# Fitting a helical minibinder to a charged site on a bacterial hemagglutinin

A surface rich in lysine, arginine and glutamate poses an awkward chemical problem: its side chains are flexible and well hydrated, so a binder must repay the cost of taking them from water. The site studied here, on a bacterial hemagglutinin, mixed such residues with a few leucines. A script made mutations in a 92-residue minibinder, each step building on the best design so far, called the working design. All structures and binding outcomes were predicted computationally, and none was measured experimentally.

Target sequence: MYQFFELEFGKSLKKKSAKTKIQYDGQSIYKVANKTDNPHLKKGDGYYLDALHGDHIEVINKRGNVKAVLNLDGTLNEKKTEEALKQGRKVKGWK

Starting binder: DDDDDDDDETFLIYLLIIIRRLKRKKFKSIAKFIKEVKSTFAQVKNQYGKAIKKSKSVMKAIEELEKAADSGDEKLIKKALKKLEKVVKKLI

Initially, the binder's first helix lay against the target helix bearing E78, T81, E82 and L85. Its acidic beginning met target K42 and R63, while Q47, in its second helix, hydrogen-bonded to the backbone of target L85.

## Charged residues on the binder's helices

Step 1, D8M+K35A+E74K, altered the first, second and fourth helices at positions without a lasting target contact. The result was a far better predicted binder and became the working design. The new side chains also stayed clear of the target, but binder E9 exchanged target K42 for N61 and K67, and binder D7 lost target R63. The benefit was presumably indirect and could not be assigned to any one mutation.

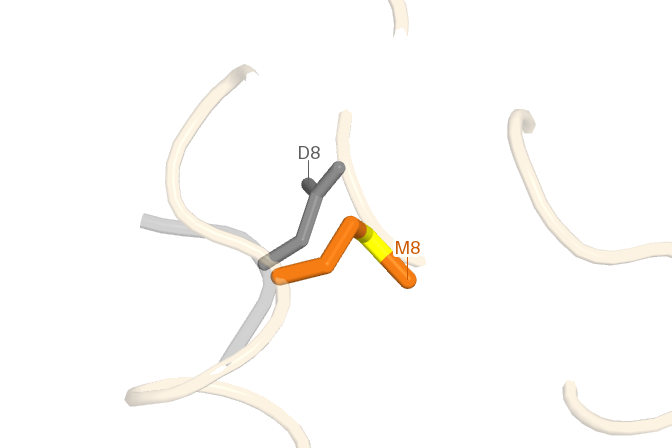
D8M, with the old binder overlaid on the new pose; close-ups show old side chains in gray, new ones in orange and any nearby target residues in blue. In every panel, a dashed line is a polar contact in that particular model; some don't hold up in repeat predictions, and the text doesn't count them.

In step 2, D7L replaced a first-helix aspartate that hydrogen-bonded to target N61 and N65. Predicted binding was about the same, and the mutation was not kept. Leucine found no regular partner, but the pose shifted and binder D6 took up N61, suggesting that neighboring aspartates could substitute for one another.

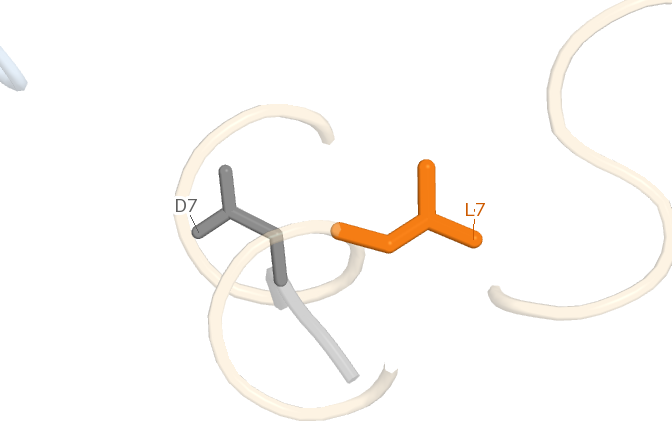
D7L, with the old binder overlaid on the new pose and no target residue near enough to draw.

Step 3, E9D+R21H+R24H, changed first-helix residues that formed salt bridges with target K67, E82 and E78, respectively. The predicted effect was strongly negative, and the set was rejected. No reliable pose emerged. Aspartate is shorter than glutamate and histidine is mostly uncharged, so the bridges may have suffered, although the individual effects were not separable.

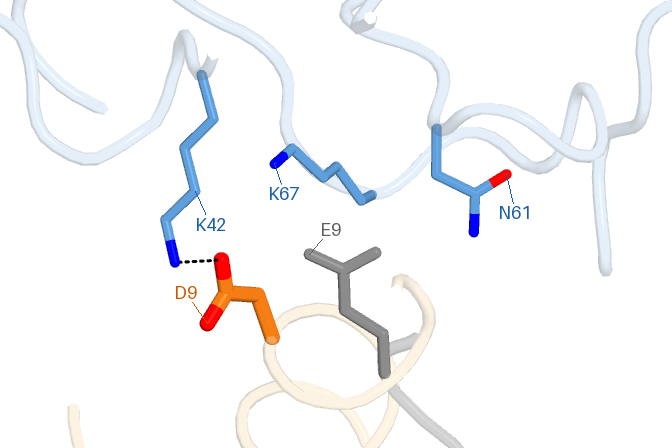
E9D, shown with target K42, N61 and K67.

## The helical contact and its flanks

In step 4, I17A shortened a first-helix isoleucine that rested against target T81 and E82. The modelled interaction became much weaker, and isoleucine was retained. The variant could not be placed on the target with confidence. Alanine probably left unfilled the space beside the threonine and the nonpolar stem of the glutamate.

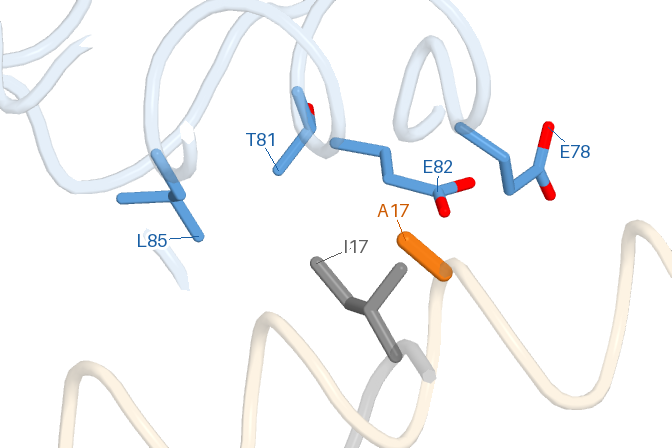
I17A, shown with target E78, T81, E82 and L85.

Step 5, D5E, lengthened an acidic side chain early in the first helix that had no persistent partner. This variant was expected to be a much weaker binder and was discarded. Glutamate likewise stayed off the target, while binder E9 lost target N61 and gained K42, and binder I17 traded target E82 for E78. These rearrangements did not readily explain so large a loss.

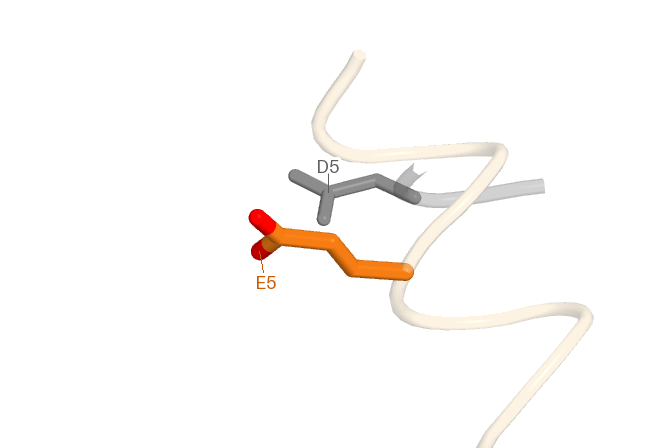
D5E, with the old binder overlaid on the new pose.

Step 6, Q47D, replaced the second-helix glutamine that hydrogen-bonded to the backbone of target L85 and K86 and leaned on K86. It was predicted to weaken binding greatly and was not adopted. Aspartate held neither residue, and binder Y14 lost target L85. A glutamine amide can donate hydrogen bonds to backbone carbonyls, which the shorter carboxylate cannot do, and this probably outweighed any attraction to the lysine.

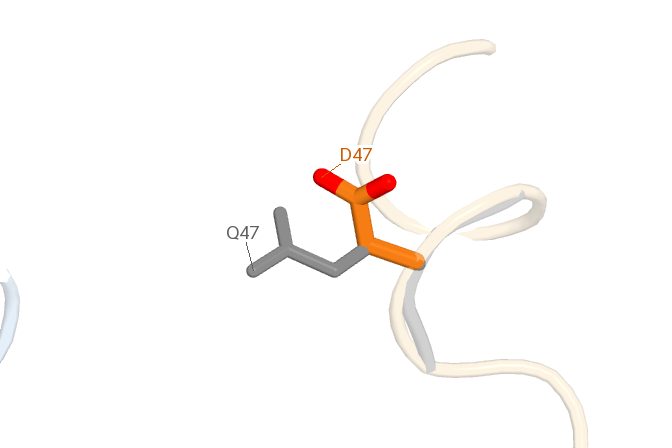
Q47D, with the old binder overlaid on the new pose.

## The loops and the rim of the interface

In step 7, K25E reversed a charge in the loop after the first helix, at a position not engaged with the target. The modelled interaction grew stronger, and the mutation joined the working design. E25 made no steady contact itself, but binder D6, D7 and E9 now formed salt bridges with target K67, R63 and K42, respectively, with E9 leaving N61 and K67. Removing positive charge may have suited this lysine-rich target, though the contacts established no direct cause.

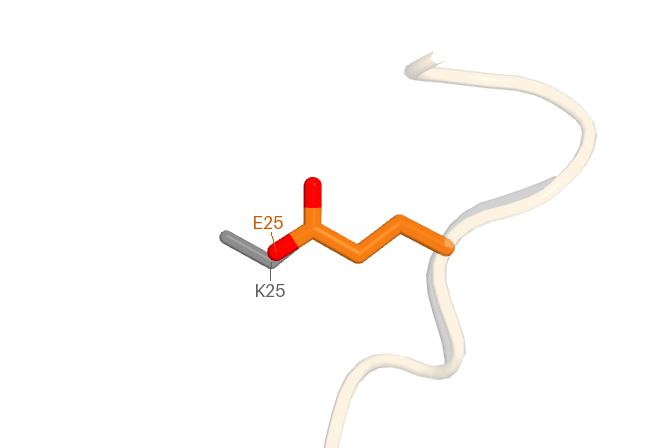
K25E, with the old binder overlaid on the new pose.

Step 8, I92L, exchanged the binder's C-terminal residue, which had no consistent target contact, for its isomer. The variant was a poorer predicted binder and was set aside. Leucine gained no partner, and the distant bridge between binder D6 and target K67 disappeared for no evident reason.

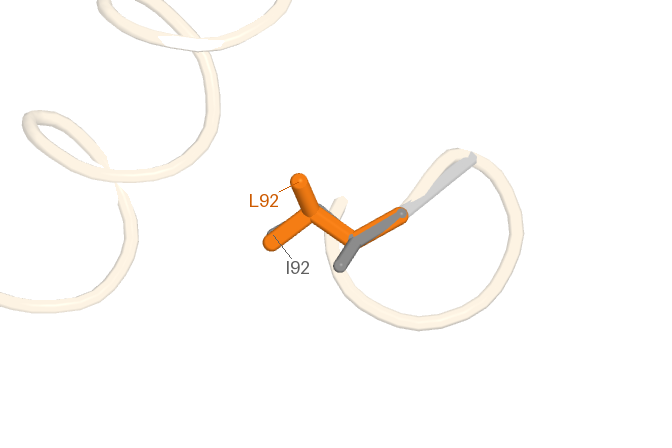
I92L, with the old binder overlaid on the new pose.

In step 9, E9M removed the first-helix glutamate then paired with target K42. The predicted effect was positive, and the mutation was carried forward. Methionine formed no lasting contact, and the bridge from binder R24 to target E78 also lapsed. An exposed ion pair often contributes little, and methionine may have steadied the helix by easing repulsion within its acidic stretch.

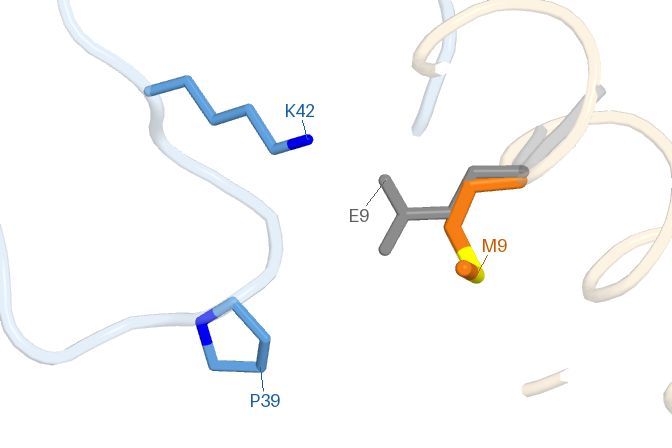
E9M, shown with target P39 and K42.

## The face opposite target E82

Step 10, I18T, put a hydroxyl group where a first-helix isoleucine had lain against target E82. The variant was expected to bind far more weakly and was dropped. Threonine did hydrogen-bond to E82, but that bond apparently failed to compensate for the lost nonpolar surface.

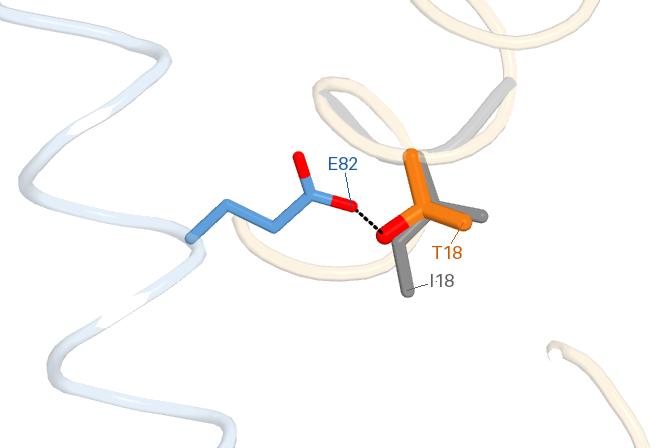
I18T, shown with target E82.

Step 11 combined M9E+I17A+Y48M. M9 had no regular partner, I17 now nestled against target L76, E78, T81 and E82, and Y48, in the second helix, only grazed target L85. The combination was a far poorer predicted binder and was rejected. Its placement was uncertain. I17A alone had done the same in step 4 and was the likeliest cause, although undoing E9M may have contributed.

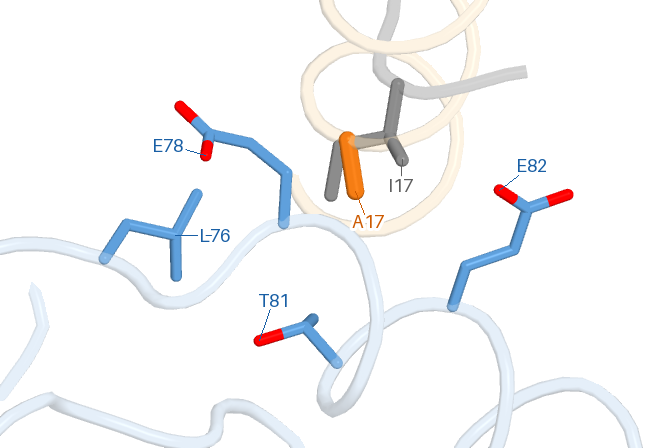
I17A, shown with target L76, E78, T81 and E82.

## The chain ends and the second helix

Step 12 applied I92L to the working design that now contained M9, with the terminal isoleucine still free of the target. The predicted effect was neutral, and isoleucine stayed. Leucine again had no partner, so the loss in step 8 may have depended on the surrounding sequence or reflected variation between predictions.

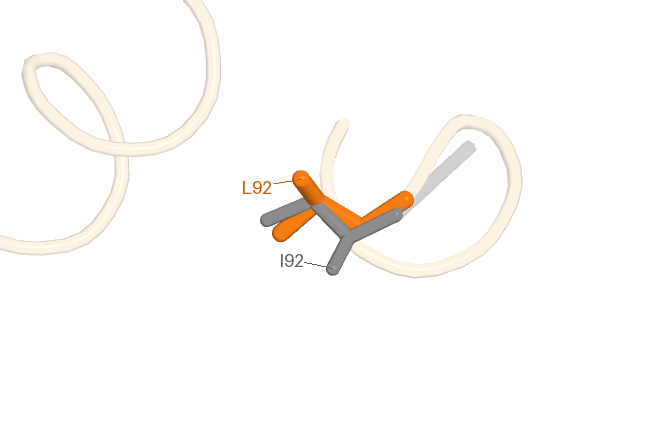
I92L, with no target residue near enough to draw.

In step 13, D3E lengthened an N-terminal aspartate that formed a salt bridge with target R63. The modelled interaction was essentially unchanged, and the working design stood. Glutamate preserved the bridge, suggesting that the flexible arginine could accommodate either length.

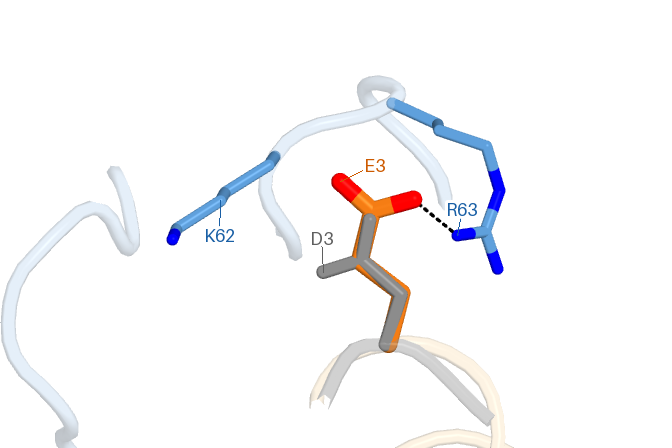
D3E, shown with target K62 and R63.

Step 14, Y48L, replaced the second-helix tyrosine that brushed target L85. The variant was expected to bind about equally well and was not kept. Leucine made no sustained contact, while binder R24 regained target E78. The ring's marginal contact therefore seemed dispensable.

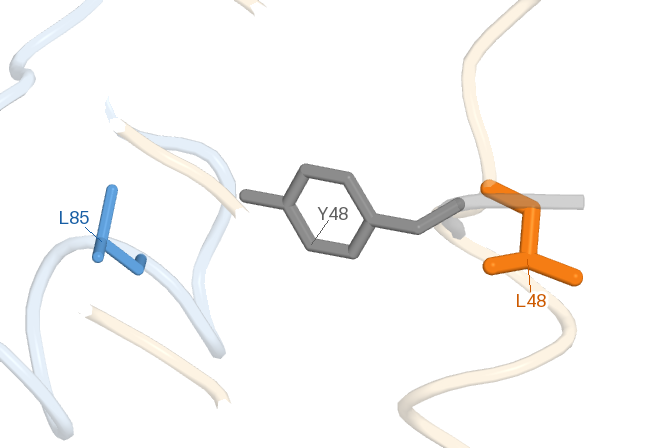
Y48L, shown with target L85.

Step 15, T10M+I17A+Q47V, changed the first-helix threonine lying against target K67 and L85, the isoleucine seated by T81, and the glutamine bonded to the L85 backbone. The set was predicted to weaken binding sharply and was discarded. No dependable binding mode was found. I17A could have sufficed, and valine lacks the amide of glutamine, so the effect of T10M remained unknown.

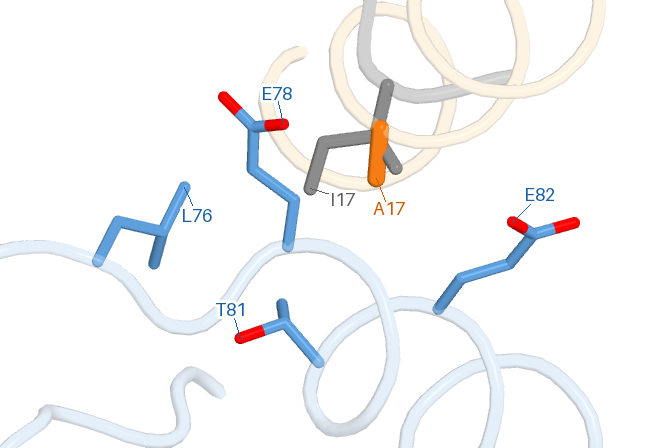
I17A, shown beside target L76, E78, T81 and E82.

Step 16 was D6S+I18K+Q47D. D6 bridged to target K67 while sitting near the like-charged target D45, I18 covered part of target E82, and Q47 held the L85 backbone. The modelled interaction became far weaker, and the set was rejected. The pose was again unresolved. Q47D had already been costly alone, and lysine may have been a poor substitute for a nonpolar residue at position 18, but the contributions could not be separated.

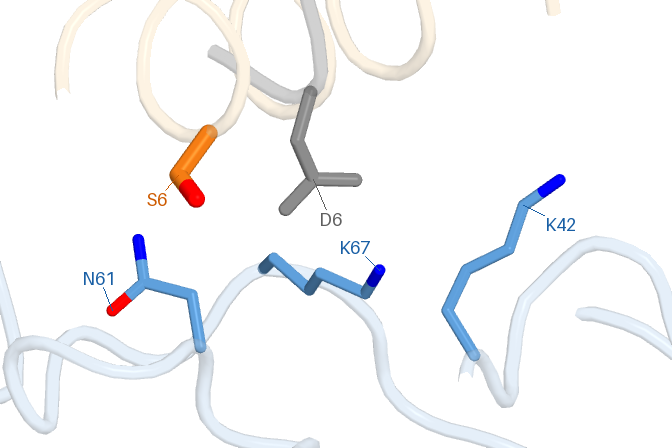
D6S, shown with target K42, N61 and K67.

## The interface as a whole

The best design, reached at step 9, carried D8M+E9M+K25E+K35A+E74K. It was a far better predicted binder than the start and had a confidently modelled interface, although none of its new side chains contacted the target steadily.

Final binder: DDDDDDDMMTFLIYLLIIIRRLKREKFKSIAKFIAEVKSTFAQVKNQYGKAIKKSKSVMKAIEELEKAADSGDKKLIKKALKKLEKVVKKLI

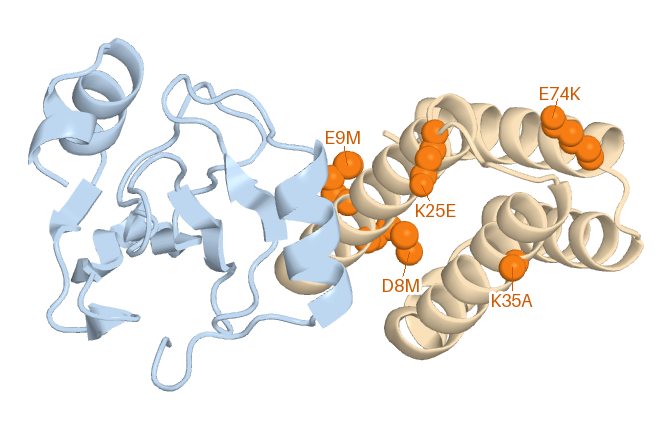
The final complex, with the target in pale blue, the binder in pale orange and side chains that differ from the start as orange spheres.

The predictions favored bulky nonpolar side chains at binder positions 17 and 18, against the target helix around T81 and E82, and glutamine at 47, able to hydrogen-bond to the backbone of target L85. Binder T10 and Y14 covered L85, and R20 and R21 paired with target E78 and E82, although none of these was mutated alone. Acidic N-terminal residues met target R63 and K67, with some latitude at binder positions 3 and 7, while methionine was preferred to glutamate at 9. The substitutions to avoid, according to the predictions, were alanine at 17, threonine at 18, aspartate at 47 and, for unclear reasons, glutamate at 5.